This site on a lipocalin-like protein from Sphingobacterium poses a problem of mixed chemistry. Acidic, basic and greasy side chains lie close together on its strands and loops, and a nanobody must cover them without stranding a charge or crowding a neighbor.

Target sequence: MITQLQKQYGGTWIDRKTTRCLQITFDNDQFVTIIDWTRKYQSREHGDVYKAYIKKDTLVMPEDKDHHAPYSEITIENNKLIYRTKSTGIQKISIWDKQVFSRK

Starting nanobody: EVQLVESGGGLVQPGGSLRLSCAASGRTYSIREIGWFRQAPGQEREFVALIYIFDGSTDYSDSAKGRFTISRDNAKNTVYLQMNSLKPEDTGVYFCAASDFRKEGEEYWGQGTQVTVSS

The two are predicted to dock like this:
């Protein structure tokens, strides 16, 4: 079960349009660590590091207002990593954004 | 942080055109959307147009549809608002604004550029 999720999600993913990269490492059966950087502007060592909860087949990052973290979900669909973020935009309307990543 | 600087405002006659520019600098890779708002004297600031950075999709207010076009030059981190068929009711201060996809609640605003449509 967890080994299958590690094979699906684990490793490094890139959105080639923006050069945003995600490195996903499984800590245990409840959490993953994500290193998030934009290669064009940052090295991996200067990227953002955060945790996601494993909820069935989905990686979940709950909203955290104290750290200005939006709610996000990550899934795998057709061998692509789909990163969905729900946040309030400049129109004061809560919307979902979708960003698609390929394996590196 | 992100800094936004508007330019291109001015005085124009009804029926004329103006092109506004919004130049972004700083941590521009975290911008999710850039848009334009305007504020006439004695009125609340209202939405005009926006463009989403990741997929290039756009949204317009009812008053802007068919007359205004928002576009982006990815190489220069600049967003444009082409305003055609200008009317006196388009008069106001136009602000560029952006949101951050990595920081919830973070908004960036320019200082504004004046657009005056008058005979």
């Amino acid at each position: 079960m967890i080994t299958q999720l590690q094979k699906q999600y684990g490793g490094t993913w890139i959105d080639r349009k923006t050069t945003r990269c995600l490195q996903i490492t499984f800590d245990n059966d409840q959490f993953v660590t994500i290193i998030d950087w934009t290669r064009k502007y940052q090295s991996r060592e200067h990227g953002d590091v955060y945790k996601a909860y494993i909820k069935k087949d989905t990686l979940v990052m709950p909203e955290d207002k104290d750290h200005h973290a939006p709610y996000s979900e990550i899934t795998i669909e057709n061998n692509k990593l789909i990163y969905r973020t729900k946040s309030t935009g400049i129109q004061k309307i809560s919307i979902w954004d979708k960003q698609v990543f390929s394996r590196k | 942080e992100v800094q936004l600087v508007e330019s291109g405002g001015g005085l124009v006659q009804p029926g004329g055109s103006l092109r506004l520019s919004c130049a972004a600098s700083g941590r521009t890779y975290s911008i999710r959307e850039i848009g334009w708002f305007r504020q006439a004297p004695g009125q609340e600031r209202e939405f005009v147009a926006l463009i989403y950075i990741f997929d290039g999709s756009t949204d317009y207010s009812d008053s802007a549809k068919g007359r205004f076009t928002i576009s982006r030059d990815n190489a220069k981190n600049t967003v444009y608002l082409q305003m055609n068929s200008l009317k006196p009711e388009d008069t106001g201060v136009y602000f560029c604004a952006a949101s951050d996809f990595r920081k919830e609640g973070e908004e960036y605003w320019g200082q504004g550029t004046q657009v005056t449509v008058s005979s």

Structures and outcomes here are computed, with each change judged by modelling the interface rather than by experiment. Numbering runs sequentially along each chain, not by an antibody scheme. Every change is in the binder, and each mutant is compared with the working design, the best so far.

The first mutant changes tyrosine 29 to tryptophan and glutamate 33 to leucine, both in CDR1. Tyr29 rests against target Thr38, Tyr41 and Gln42, while Glu33 hydrogen-bonds to the target's Ile90 backbone. What is the verdict?

Prediction: Strongly detrimental. No reliable complex emerges. The larger ring or the lost hydrogen bond could be responsible.

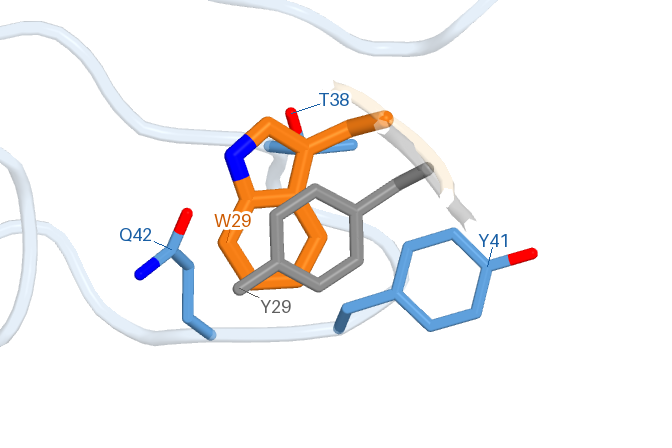
Tyrosine 29 to tryptophan beside target Thr38, Tyr41 and Gln42, with the old side chain gray, the new orange and the target's residues blue. In every panel, a dashed line is a polar contact in that particular model; only those that persist from model to model count as bonds in the text.

The next changes glutamate 33 to tyrosine and, in CDR3, lysine 103 to glutamate. Glu33 holds the target's Ile90 backbone, and Lys103 grazes its His68. Is affinity enhanced?

Prediction: No, greatly diminished. The binder finds no convincing placement. Both mutants so far remove Glu33, hinting that its hydrogen bond matters, though neither tests it alone.

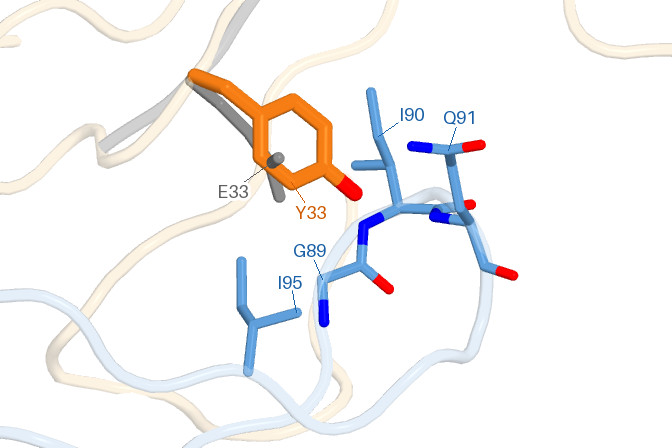
Glutamate 33 to tyrosine, overlaid on the earlier pose near target Gly89, Ile90 and Gln91.

Glutamate 106 in CDR3 only brushes target His68. Would changing glutamate 106 to valine hurt the binder's grip?

Prediction: No, it would improve it. Valine packs against that histidine, and binder Arg32 gains a hydrogen bond to the target's Ser87 backbone, although Phe54 in CDR2 loses contact. A compact nonpolar group probably suits the ring better than an unpaired charge. Val106 joins the working design.

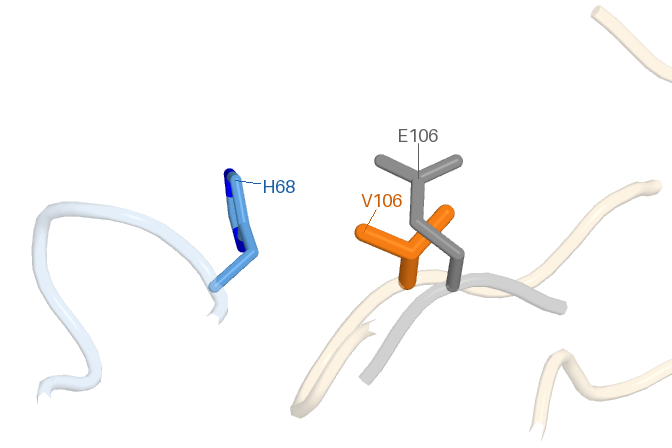
Glutamate 106 to valine beside target His68.

Now take arginine 27 to tyrosine in CDR1 and tyrosine 52 to lysine in CDR2. Arg27 has no lasting partner, while Tyr52 lies against target Ile95. Is this mutant worse at binding?

Prediction: Yes, far worse. The modelled complex is too uncertain to interpret. A charged lysine may be a poor neighbor for isoleucine, but either change could be responsible.

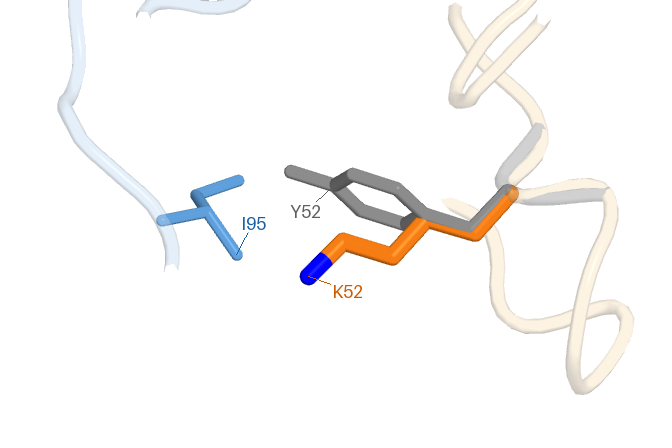
Tyrosine 52 to lysine, overlaid on the earlier pose near target Ile95.

In CDR3, consider glutamate 104 to lysine with glutamate 107 to tyrosine. Glu104 hydrogen-bonds to target His68 and Thr88 but sits near the like-charged Glu63. Glu107 forms a salt bridge with target Lys92. How would you describe the impact?

Prediction: Very negative, most likely. No dependable pose appears. Reversing the charge near Glu63 looks attractive, but the long lysine or bulky tyrosine may not fit.

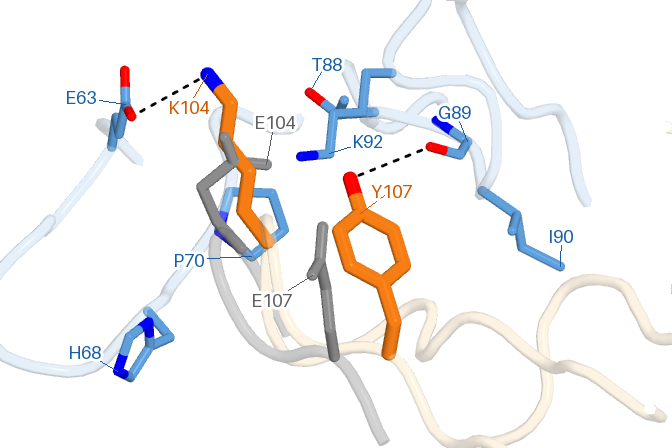
Glutamate 104 to lysine and glutamate 107 to tyrosine among target Glu63, His68, Thr88 and Lys92.

Another mutant pairs glycine 35 to tyrosine with tyrosine 52 to serine. Gly35, in CDR1, just reaches target Ile90, and Tyr52 covers target Ile95. Should this pair be avoided?

Prediction: Yes, binding drops sharply. The binder has no settled position. A ring may lack room where glycine sat, while serine gives up nonpolar surface.

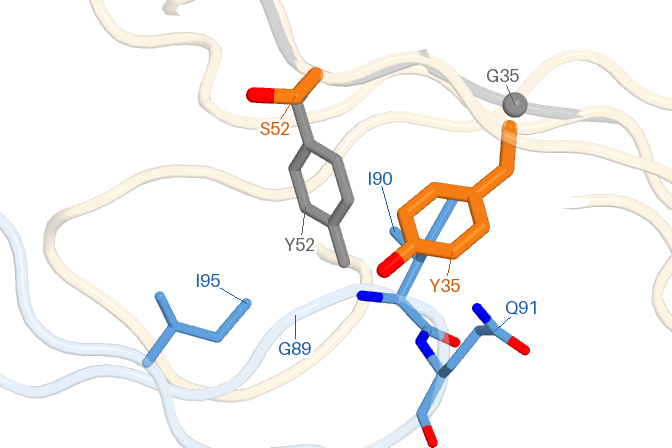
Glycine 35 to tyrosine and tyrosine 52 to serine, overlaid on the earlier pose near target Ile90 and Ile95.

In CDR1, try threonine 28 to valine and tyrosine 29 to phenylalanine. Thr28 makes no steady contact. Tyr29 meets target Thr38 and Tyr41 and hydrogen-bonds to Gln42. What is the verdict?

Prediction: Beneficial. Val28 packs on target Tyr41, and Phe29 touches all three of tyrosine's partners. Each change removes a hydroxyl while roughly preserving shape, which plausibly favors burial against Tyr41. Both are carried forward.

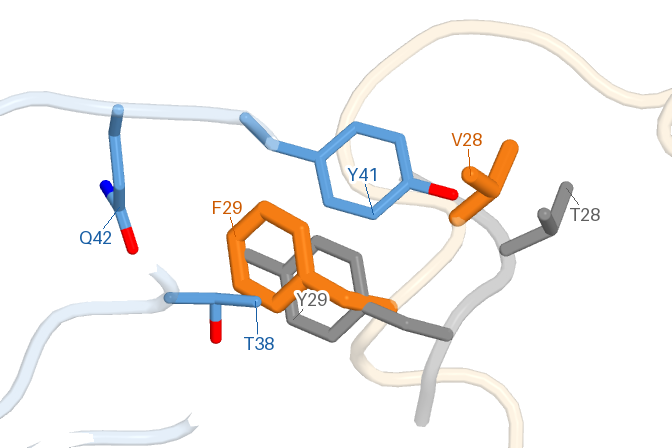
Threonine 28 to valine and tyrosine 29 to phenylalanine beside target Thr38, Tyr41 and Gln42.

Next come arginine 102 to glutamate and lysine 103 to tyrosine, in CDR3. Arg102 lies near target Arg20, salt-bridges to Asp36 and hydrogen-bonds to Thr38. Lys103 skims target His68. Is affinity enhanced?

Prediction: No, much diminished. No credible arrangement results. Glutamate might suit Arg20, but it would face Asp36 and nearby Asp48, a likely source of repulsion.

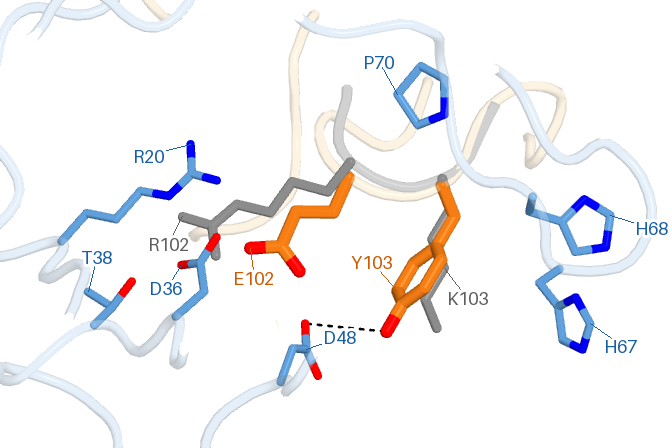
Arginine 102 to glutamate and lysine 103 to tyrosine near target Arg20, Asp36, Asp48 and His68.

In CDR2, Tyr52 and Phe54 now only graze target Ile95 and Gln99, respectively. Would tyrosine 52 to serine with phenylalanine 54 to leucine hurt the grip?

Prediction: Yes, it would weaken binding greatly. No trustworthy pose remains. Such light contacts do not explain the loss; perhaps the rings support the binder's own loops.

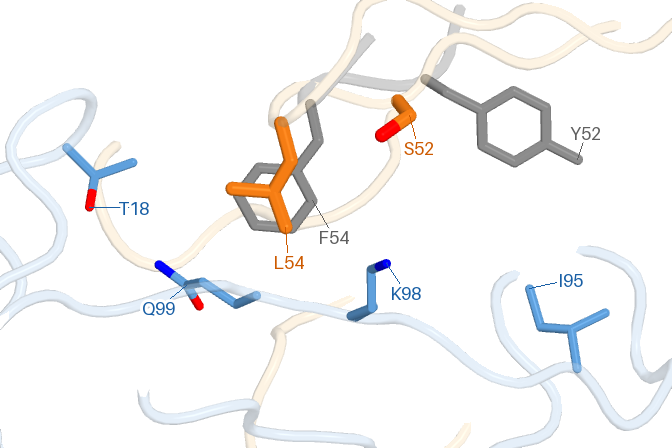
Tyrosine 52 to serine and phenylalanine 54 to leucine near target Ile95 and Gln99.

Consider glutamate 104 to leucine with glutamate 107 to isoleucine. Glu104 still bonds to target His68 and Thr88 close to Glu63, and Glu107 touches target Ile90 and pairs with Lys92. Is this mutant worse at binding?

Prediction: No, it is better. Leu104 nestles against target Glu63, His68, Pro70 and Ser87, keeping the backbone bonds to His68. Ile107 packs on target Ile90 and Lys92. Relieved repulsion and snug nonpolar packing seem to outweigh the lost salt bridge and Thr88 bonds. Both changes stay.

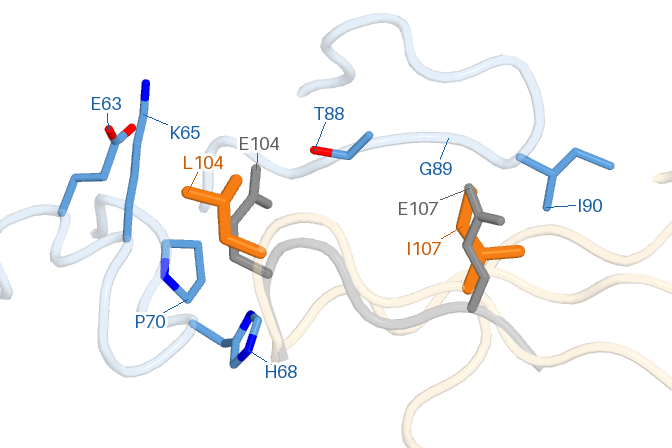
Glutamate 104 to leucine and glutamate 107 to isoleucine among target Glu63, His68, Pro70 and Ile90.

Serine 99 in CDR3 sits against target Gly89 and Ile90. How would you describe the impact of serine 99 to tyrosine?

Prediction: Strongly negative, most likely. Tyrosine adds hydrogen bonds to target Thr88, but binder Phe101 loses its backbone bond to target Ser87, and Ile107 leaves target Lys92. The larger side chain probably displaces its neighbors.

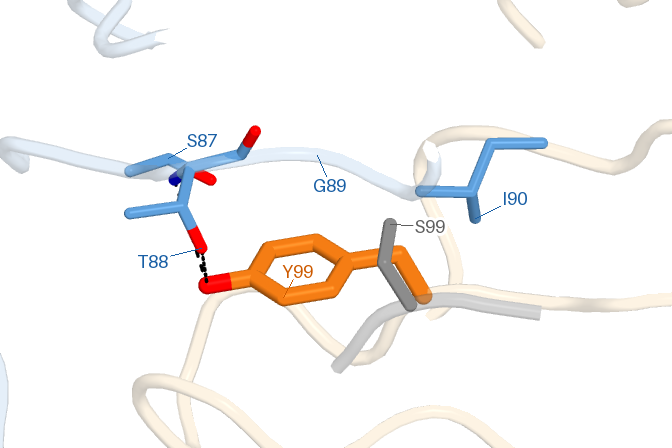
Serine 99 to tyrosine beside target Ser87, Thr88, Gly89 and Ile90.

Also in CDR3, take glycine 105 to lysine and isoleucine 107 to leucine. Gly105 brushes target Thr88, and Ile107 contacts target Ile90 and Lys92. Should these changes be avoided?

Prediction: Yes, binding falls steeply. Lysine gains no partner, leucine misses Lys92, and the Phe101 backbone bond disappears. The loop may need glycine's flexibility, isoleucine's shape, or both.

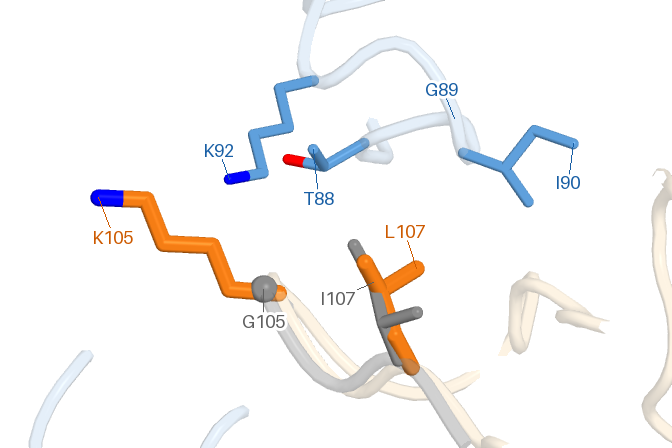
Glycine 105 to lysine and isoleucine 107 to leucine near target Thr88, Ile90 and Lys92.

Binder Arg27 now forms a salt bridge with target Asp48, and Ala97 in CDR3 touches target Ile90. What is the verdict on arginine 27 to asparagine with alanine 97 to aspartate?

Prediction: Highly detrimental. The binder adopts a different pose, with Asn27 bonding to target Thr38 and Gln42 and Asp97 finding no steady partner. Losing the ion pair and placing a charge beside Ile90 could both contribute.

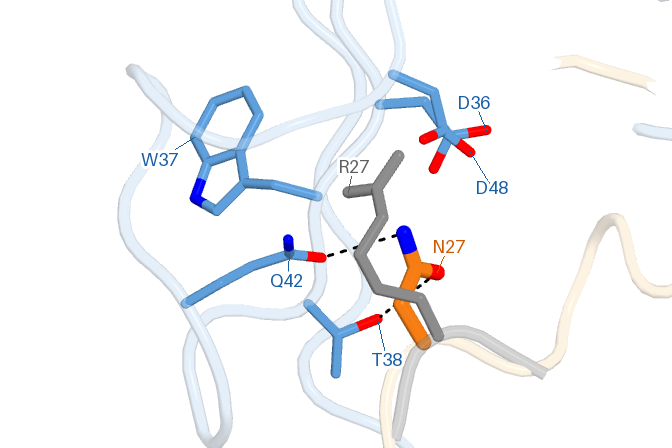
Arginine 27 to asparagine near target Thr38, Gln42 and Asp48, with the old binder overlaid on the new pose.

Try valine 28 to isoleucine with leucine 104 to asparagine. Val28 leans on target Tyr41, and Leu104 on target Glu63, His68, Pro70 and Ser87. Is affinity enhanced?

Prediction: No, greatly diminished. Ile28 keeps its contact and Asn104 hydrogen-bonds to target Glu63 and Thr88, but the Phe101 backbone bond is lost. The new polar bonds may not repay the cost of shedding water, though Ile28 could share responsibility.

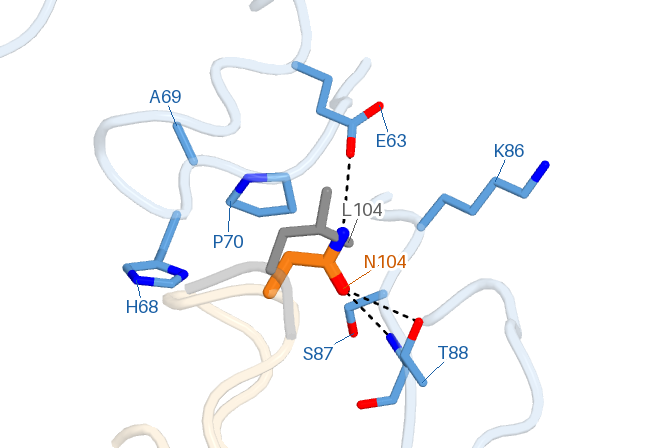
Leucine 104 to asparagine among target Glu63, His68, Pro70 and Thr88.

Binder Phe29 covers target Thr38, Tyr41 and Gln42, and Ser99 adjoins target Gly89 and Ile90. Would phenylalanine 29 to isoleucine with serine 99 to asparagine hurt the grip?

Prediction: Yes, severely. Ile29 touches only target Thr18 and Tyr41, and binder Val28 loses Tyr41. Asn99 bonds to the target's Thr88 backbone but leaves Ile90. Poorer shape matching at either position may explain the drop.

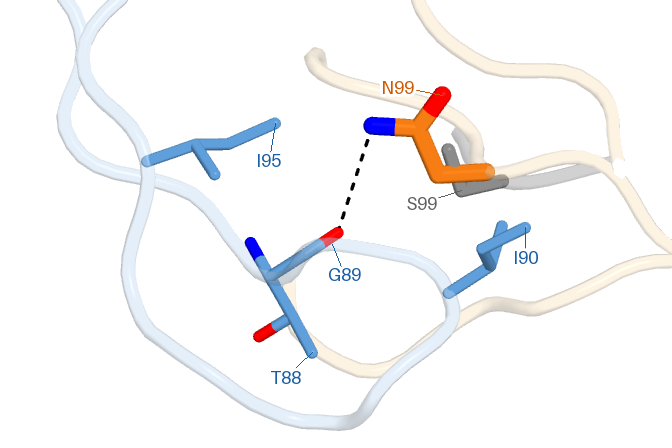
Serine 99 to asparagine beside target Thr88, Gly89 and Ile90.

In CDR3, take alanine 98 to glycine and lysine 103 to tryptophan. Ala98 grazes target Ile90, and Lys103 grazes target His68 and Pro70. Is this mutant worse at binding?

Prediction: Yes, much worse. Trp103 packs on His68, but binder Arg32 and Phe101 lose hydrogen bonds to target Gln99 and Ser87, respectively. Added flexibility or bulk may unsettle the loop.

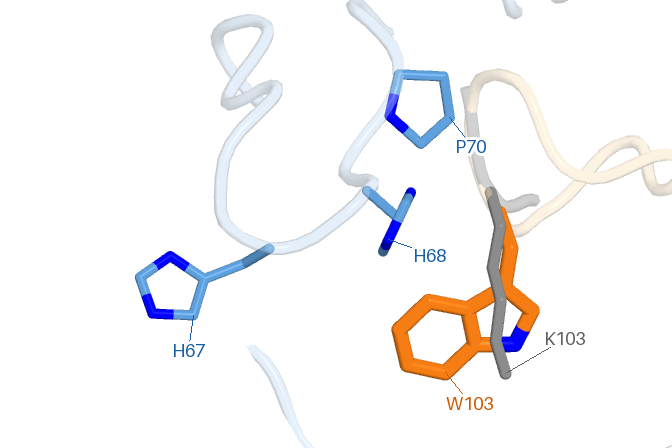
Lysine 103 to tryptophan beside target His67, His68 and Pro70.

The best design overall carries Val28, Phe29, Leu104, Val106 and Ile107. It is predicted to bind far better than the starting nanobody, with moderate confidence in the modelled interface.

Final design: EVQLVESGGGLVQPGGSLRLSCAASGRVFSIREIGWFRQAPGQEREFVALIYIFDGSTDYSDSAKGRFTISRDNAKNTVYLQMNSLKPEDTGVYFCAASDFRKLGVIYWGQGTQVTVSS

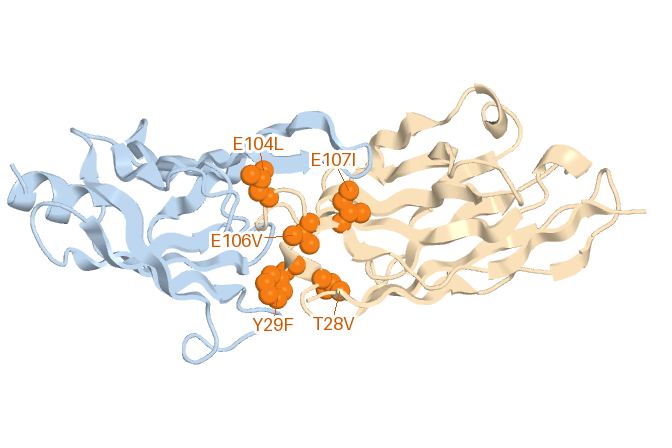
The final complex, with the target pale blue, the binder pale orange and the changed side chains as orange spheres.

For this target, the predictions favor modestly sized nonpolar side chains on three patches: binder Val28 and Phe29 against target Tyr41, Leu104 and Val106 around target His68, and Ile107 against target Ile90 and Lys92. They favor keeping binder Arg27 and Arg102 facing the target's Asp48 and Asp36, Arg32 paired with target Asp97, and the hydrogen bonds from Glu33 and Phe101 to target Ile90 and Ser87.

The predictions disfavor enlarging binder Ser99 and, less certainly because those changes came in pairs, replacing Gly35, Tyr52, Lys103 or Gly105, or putting an acid at binder position 97 or 102. An extra hydrogen bond is not expected to help here if it costs the packing and backbone contacts around it.